Client: A phenylalanine juts from a strand at the heart of this site on the sugar 3,4-ketoisomerase QdtA cupin domain-containing protein from Methylobacterium.

The target is: MIYREIIEGADLVPQVVHSDARGNLVSFEEFGNVPFCPKRVFVIMSDRPGQDRGGHANSCDELISVISGAVTIEIDNGRTRSSVRLDSFDEALWIRAGILIVLKDFAPGTALVVCASERYEDTRHFDRPRMIVKRLVCPA

The starting minibinder, 69 residues long, is: NDVVFEVEFSGENSQLDFLKALKEVFEMALRLEEEALKKGENKKAHKRRIKILKRLIKQVEKAIKRLEQ

Here is the predicted structure of the unmutated complex.
């Protein structure tokens, strides 16, 4: 499986998606090709244009998918800053622990699914990037 | 006002628990899309998202059944 690195600590993860002759989504083979053991999943829905979300780094990994609409994700690992536009279900953004993100420029009616490697109460938040090079271990 | 639906799980049967959580969040999102469709704005966009969510829920249900066999 080939991930596309955007910056150190953030990769685009391909999702296997099947479409019919009209380009409609008909299935995907595995729900959330998740590169870590998820403990939490949530949905973000945008009702308001122009409202940014985030602006902090989390102590956990996240995988961010667009199920409807589009969003721009600014990413900062403390050395390099970049941004990614997610507008297709067939790519998800994997953010390692300590990467600072900002969600912005939501298209109308956007919905995101986020998988996280820690439960909410176990998650710490930081005001700036605190990338920690470590390997996550998922119990079988 | 962004709406956040959240499900947490223990992880002991992590794949099955994850799929059930995913189904739950998709079902919540579907209900919101159906309510928004009633308002009459952006009907085509809401109908498309409803169709996508219904399909995703069916796929998750199939995966759950496969694991429970």
């Amino acid at each position: 499986m080939i991930y596309r690195e955007i910056i150190e600590g953030a990769d685009l993860v391909p999702q296997v998606v099947h479409s019919d002759a009209r380009g409609n989504l008909v299935s995907f083979e595995e729900f959330g090709n998740v590169p870590f053991c998820p403990k939490r999943v949530f949905v973000i829905m945008s009702d308001r244009p122009g409202q940014d979300r985030g602006g902090h780094a989390n102590s956990c990994d996240e995988l961010i998918s667009v199920i409807s609409g589009a969003v721009t994700i600014e990413i900062d690992n403390g050395r390099t800053r970049s941004s990614v536009r997610l507008d297709s279900f067939d790519e998800a953004l994997w953010i390692r622990a300590g990467i600072l993100i900002v969600l912005k420029d939501f298209a109308p009616g956007t919905a995101l699914v986020v998988c996280a490697s820690e439960r909410y109460e176990d998650t710490r938040h930081f005001d700036r990037p605190r990338m920690i090079v470590k390997r996550l271990v998922c119990p079988a | 006002n962004d709406v956040v639906f959240e499900v947490e799980f223990s992880g002991e049967n992590s794949q099955l628990d994850f799929l059930k959580a995913l189904k739950e969040v998709f079902e919540m999102a579907l209900r919101l899309e159906e309510e928004a469709l009633k308002k009459g704005e952006n009907k085509k966009a809401h109908k498309r998202r409803i169709k996508i969510l219904k399909r995703l829920i069916k796929q998750v249900e199939k995966a759950i059944k496969r694991l429970e066999q």

How do they meet?

Consultant: That phenylalanine is target F42. The binder's strand pairs backbone to backbone with target K39 through M45, laying binder V4 and E6 against F42. Its first helix covers hydrophobic target residues such as F31 and V41, while its second reaches target L25, F28 and G109. However plausible, all structures and binding effects here are predictions, not measurements.

Client: What do V4S and F9W do?

Consultant: Computed binding holds level, so the start remains the baseline, the best design so far. Serine gives up valine's contact with target F42. Tryptophan keeps phenylalanine's place along target P38 to R40 and adds V41, perhaps compensating.

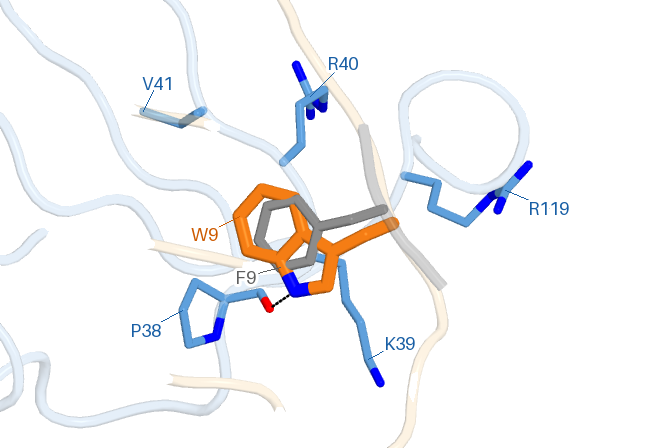
F9W beside target P38 to V41 and R119, with the old side chain gray, the new orange and target residues blue. Dashes in these pictures mark polar contacts in a single prediction; the description keeps to bonds found in a majority of the models.

Client: And D2M with Q15R?

Consultant: The modelled interaction gets stronger, and both mutations enter the baseline. On the strand, methionine trades a salt bridge to target R53 for packing against I44, Q51, R53 and F106. In the first helix, arginine reaches target F31, where glutamine has no lasting partner. Either could be responsible.

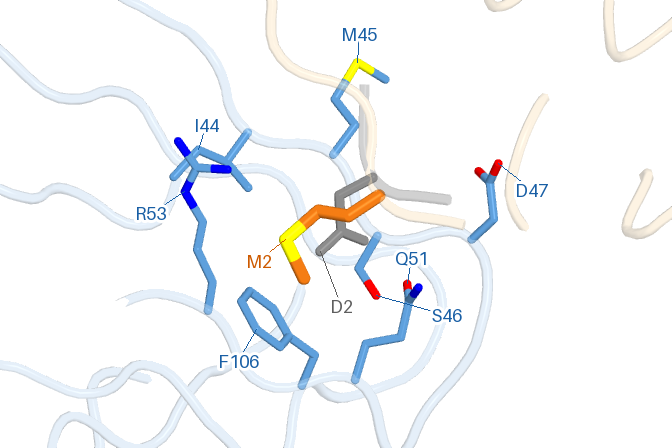
D2M among target I44, Q51, R53 and F106.

Client: What about V4T and F18M?

Consultant: This design is predicted to bind more tightly and becomes the baseline. Threonine, branched like valine, stays against target F42 and adds a hydrogen bond to R53. Methionine keeps target P38 and V41 but loses the ring's contacts with F31, V34 and C115.

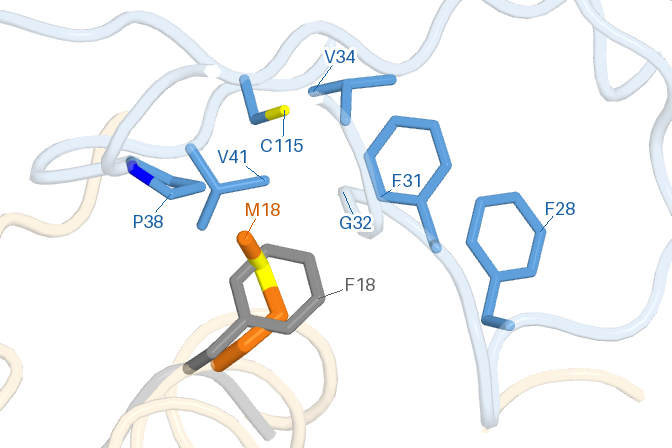
F18M near target F31, V34, P38, V41 and C115.

Client: How do R55E and Q59R fare in the second helix?

Consultant: Computed binding goes down sharply, so neither stays. Binder R55 bridges to target D20 and lies against R22 and L25; glutamate holds none of them, and D20 may repel it. Binder R59 keeps glutamine's bond to the target V26 backbone but brings positive charge near target R22.

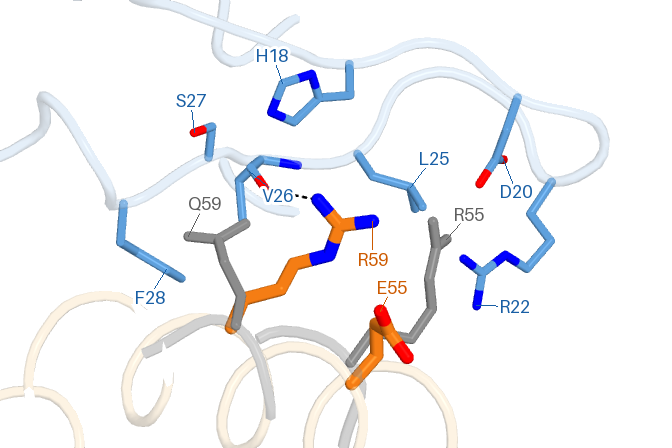
R55E and Q59R with target D20, R22 and L25 to F28.

Client: Suppose the step is F5L with A45I?

Consultant: The pair is predicted to bind better and is carried forward. Leucine keeps the backbone bond to target V43 but loses M45. In the second helix, alanine only grazes target G109, whereas isoleucine rests against D47, P108 and G109, plausibly filling a gap.

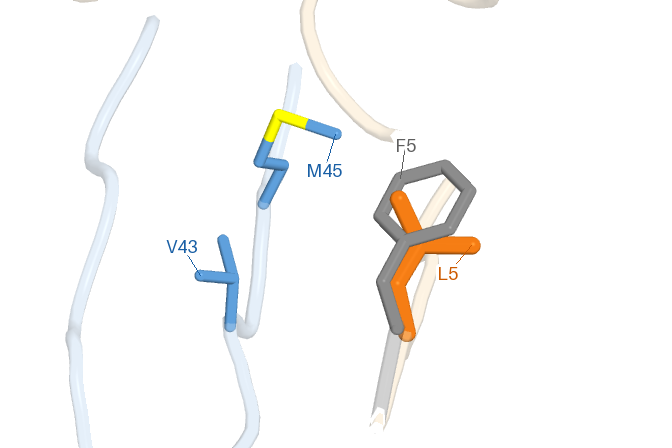
F5L beside target V43 and M45.

Client: L19M and R49F?

Consultant: The modelled interaction is about as strong, and the baseline stands. Methionine adds target E29 to leucine's contact with F28. Phenylalanine loses arginine's hydrogen bonds and salt bridge to target D47 but spreads onto T110 and A111, possibly an even trade.

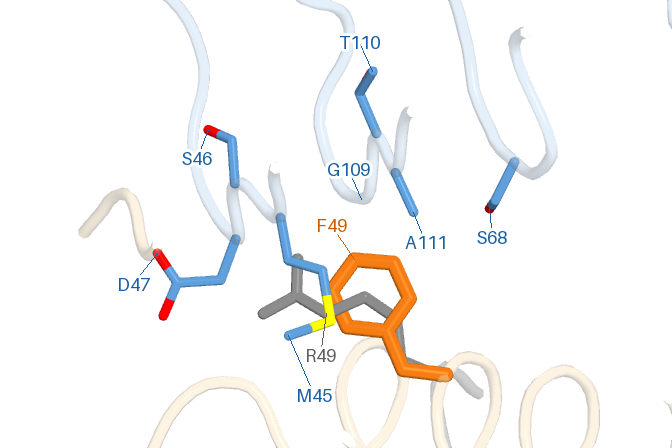
R49F near target M45 to D47 and G109 to A111.

Client: What comes of E6W and G11Y?

Consultant: Computed binding hardly moves, so both are dropped. Tryptophan stays on target F42 and replaces the salt bridge to R40 with packing on R40 and Y120. The loop tyrosine, like the glycine it replaces, only skims the target.

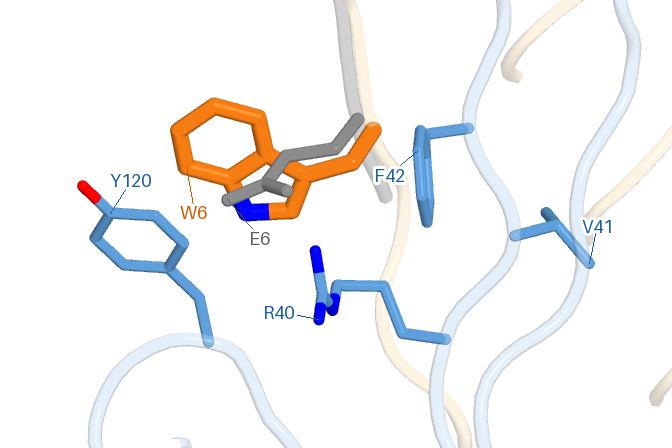
E6W with target R40, F42 and Y120.

Client: And V7D with V60W?

Consultant: This version is predicted to bind far more weakly and is discarded. Aspartate keeps the backbone bond to target V41, and tryptophan, like valine, touches target F28, but binder M2, T4 and M18 each lose packing. A charge in hydrophobic surroundings or an oversized ring could be the cause.

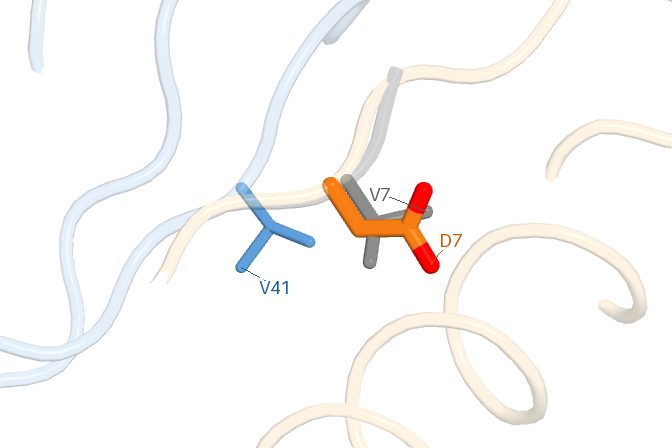
V7D opposite target V41.

Client: What if R15K accompanies the reversal M18F?

Consultant: Computed binding is essentially unchanged, as is the baseline. Lysine loses arginine's bonds to the target backbone from E29 to F31. Phenylalanine covers target F31, P38 and C115, as methionine now does. This hints that V4T matters more than F18M in their shared step.

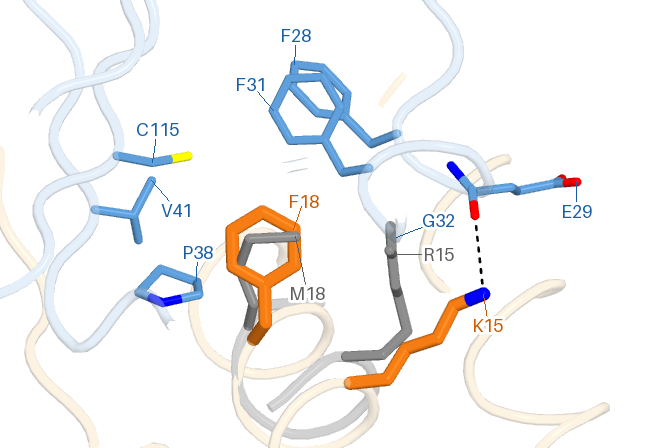
R15K and M18F near target E29, F31, P38 and C115.

Client: How about F9Y and R66L?

Consultant: The modelled interaction gets weaker, so neither is kept. Tyrosine retains the backbone pairing with target K39 but stops packing against R40 and V41. In the second helix, leucine forfeits arginine's salt bridge to target E29. Either loss could matter.

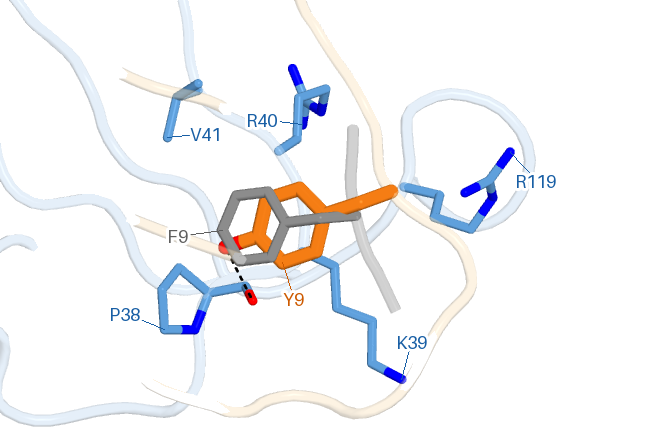
F9Y alongside target P38 to V41 and R119.

Client: L5M with A63H?

Consultant: It is predicted to bind about equally well, leaving the baseline in place. Methionine makes leucine's backbone bond to target V43, and histidine touches target E29 as alanine does. Neither side chain finds a new partner.

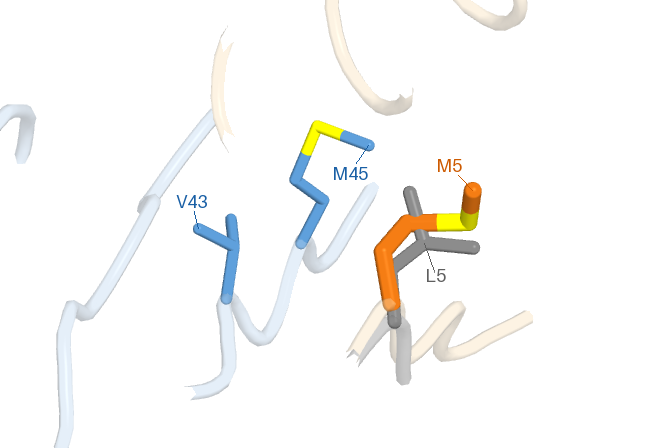
L5M next to target V43 and M45.

Client: What happens with R55M and Q59F?

Consultant: Computed binding stays similar, and the pair is set aside. Methionine keeps target L25 and removes a like charge near R22, while phenylalanine extends glutamine's packing from target L25 to S27 and F28. This patch seems to tolerate hydrophobic side chains.

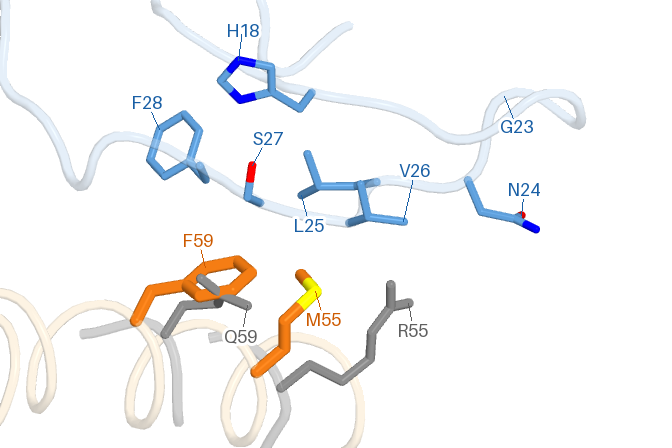
R55M and Q59F by target L25, S27 and F28.

Client: And E8W with R66N?

Consultant: The design is predicted to bind worse, so the baseline holds. Tryptophan still lies against target R40 and R119 but lacks glutamate's salt bridge to R119 and bond to the Y120 backbone. Asparagine loses the bridge to target E29, so both mutations remove charge pairing.

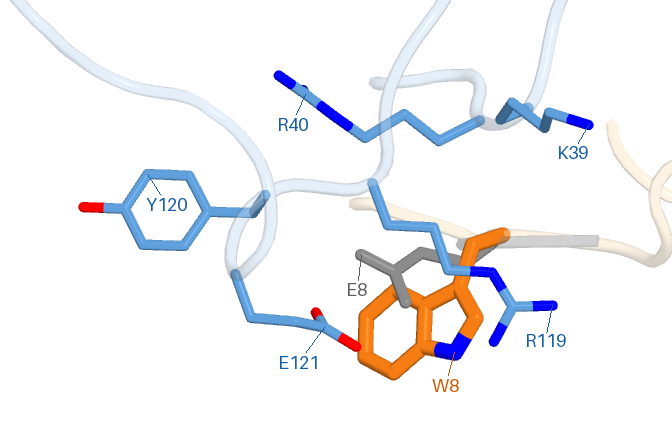
E8W among target R40, R119 and Y120.

Client: What do V7W and R66T give?

Consultant: Computed binding goes down, and both are rejected. Tryptophan merely preserves valine's backbone bond to target V41, while threonine lets go of target E29. Each replacement of binder R66 accompanies a decline, implicating that salt bridge, though none isolates it.

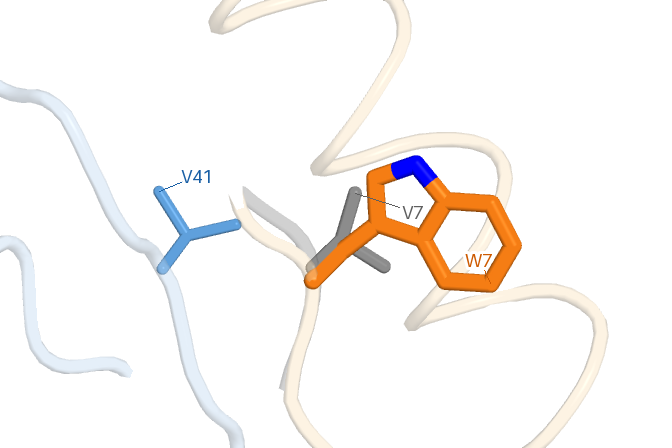
V7W across from target V41.

Client: What about L22A and E33H in the first helix?

Consultant: The modelled interaction gets much weaker; neither survives. Leucine nestles among target F28, F31 and V41, a cluster that alanine scarcely reaches. Histidine touches target M45 just as glutamate does, so a hydrophobic cavity is the likelier cause.

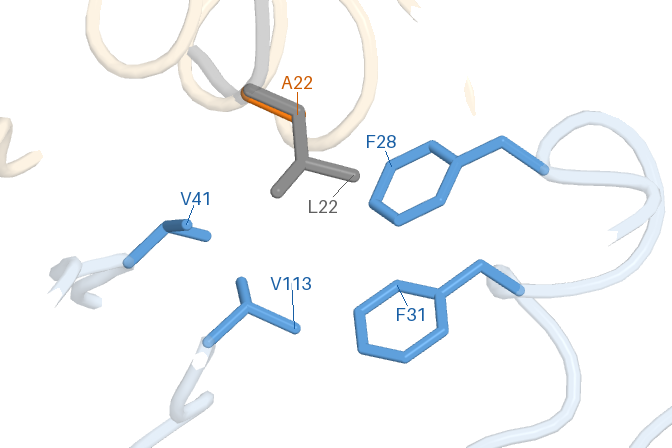
L22A amid target F28, F31, V41 and V113.

Client: N42M together with R49W?

Consultant: Computed binding goes up, making this the baseline. The loop methionine lies against target D47 and R48, where asparagine only brushes D47. Tryptophan surrenders arginine's salt bridge but covers target M45 to D47 and G109 to A111, hydrogen bonding to S68 and the G109 backbone. Phenylalanine lacks those bonds, which may explain the difference, though methionine could contribute.

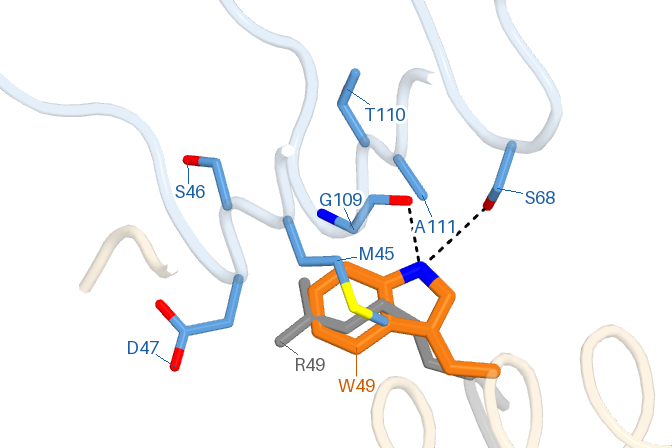
R49W with target M45 to D47, S68 and G109 to A111.

Client: And E6D with Q59R?

Consultant: Computed binding is much the same, so neither is adopted. Aspartate preserves the contacts with target R40 and F42. Arginine exchanges glutamine's bonds to the target V26 and F28 backbone for a bond to H18 and a salt bridge to E29, which binder R66 loses. Tolerance of Q59R here suggests that R55E drives the earlier sharp fall.

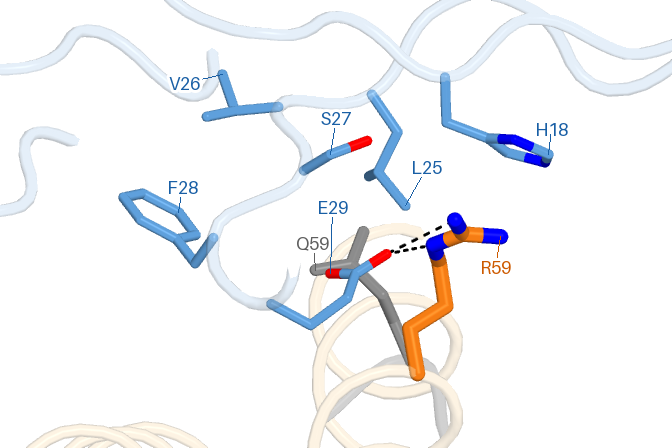
Q59R near target H18, V26, F28 and E29.

Client: Which design comes out best overall?

Consultant: The one carrying D2M, V4T, F5L, Q15R, F18M, N42M, A45I and R49W. It is predicted to bind far better than the start, with a confidently modelled interface.

Its sequence is: NMVTLEVEFSGENSRLDMLKALKEVFEMALRLEEEALKKGEMKKIHKRWIKILKRLIKQVEKAIKRLEQ

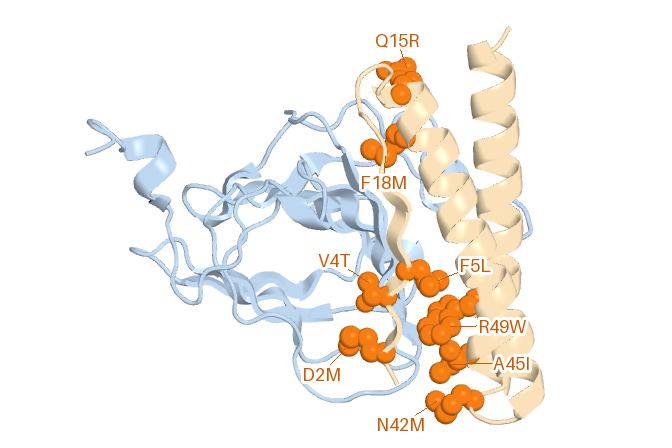
The final complex, with the target pale blue, the binder pale orange and side chains that differ from the start as orange spheres.

Client: So what does this target want?

Consultant: The predictions favor a binder strand paired with target K39 through M45, although paired mutations leave individual credit uncertain. Along that stretch they favor hydrophobic M2 near target I44 and F106, small polar T4 between target F42 and R53, acidic E8 facing target R119, and aromatic F9 beside target P38.

On the helices, they favor sizeable hydrophobic residues at binder positions 18 and 22 over target F31 and V41, with isoleucine at 45 and a large hydrogen-bonding ring at 49 around target G109. A positive charge, here binder R66, should face target E29.

Binder positions 5, 6 and 59 appear forgiving. The changes to avoid are those accompanying weaker computed binding: shrinking L22, placing an acid at 55, putting an acid or a bulky ring at 7, placing tryptophan at 60 or tyrosine at 9, and leaving target E29 or R119 without an opposite charge.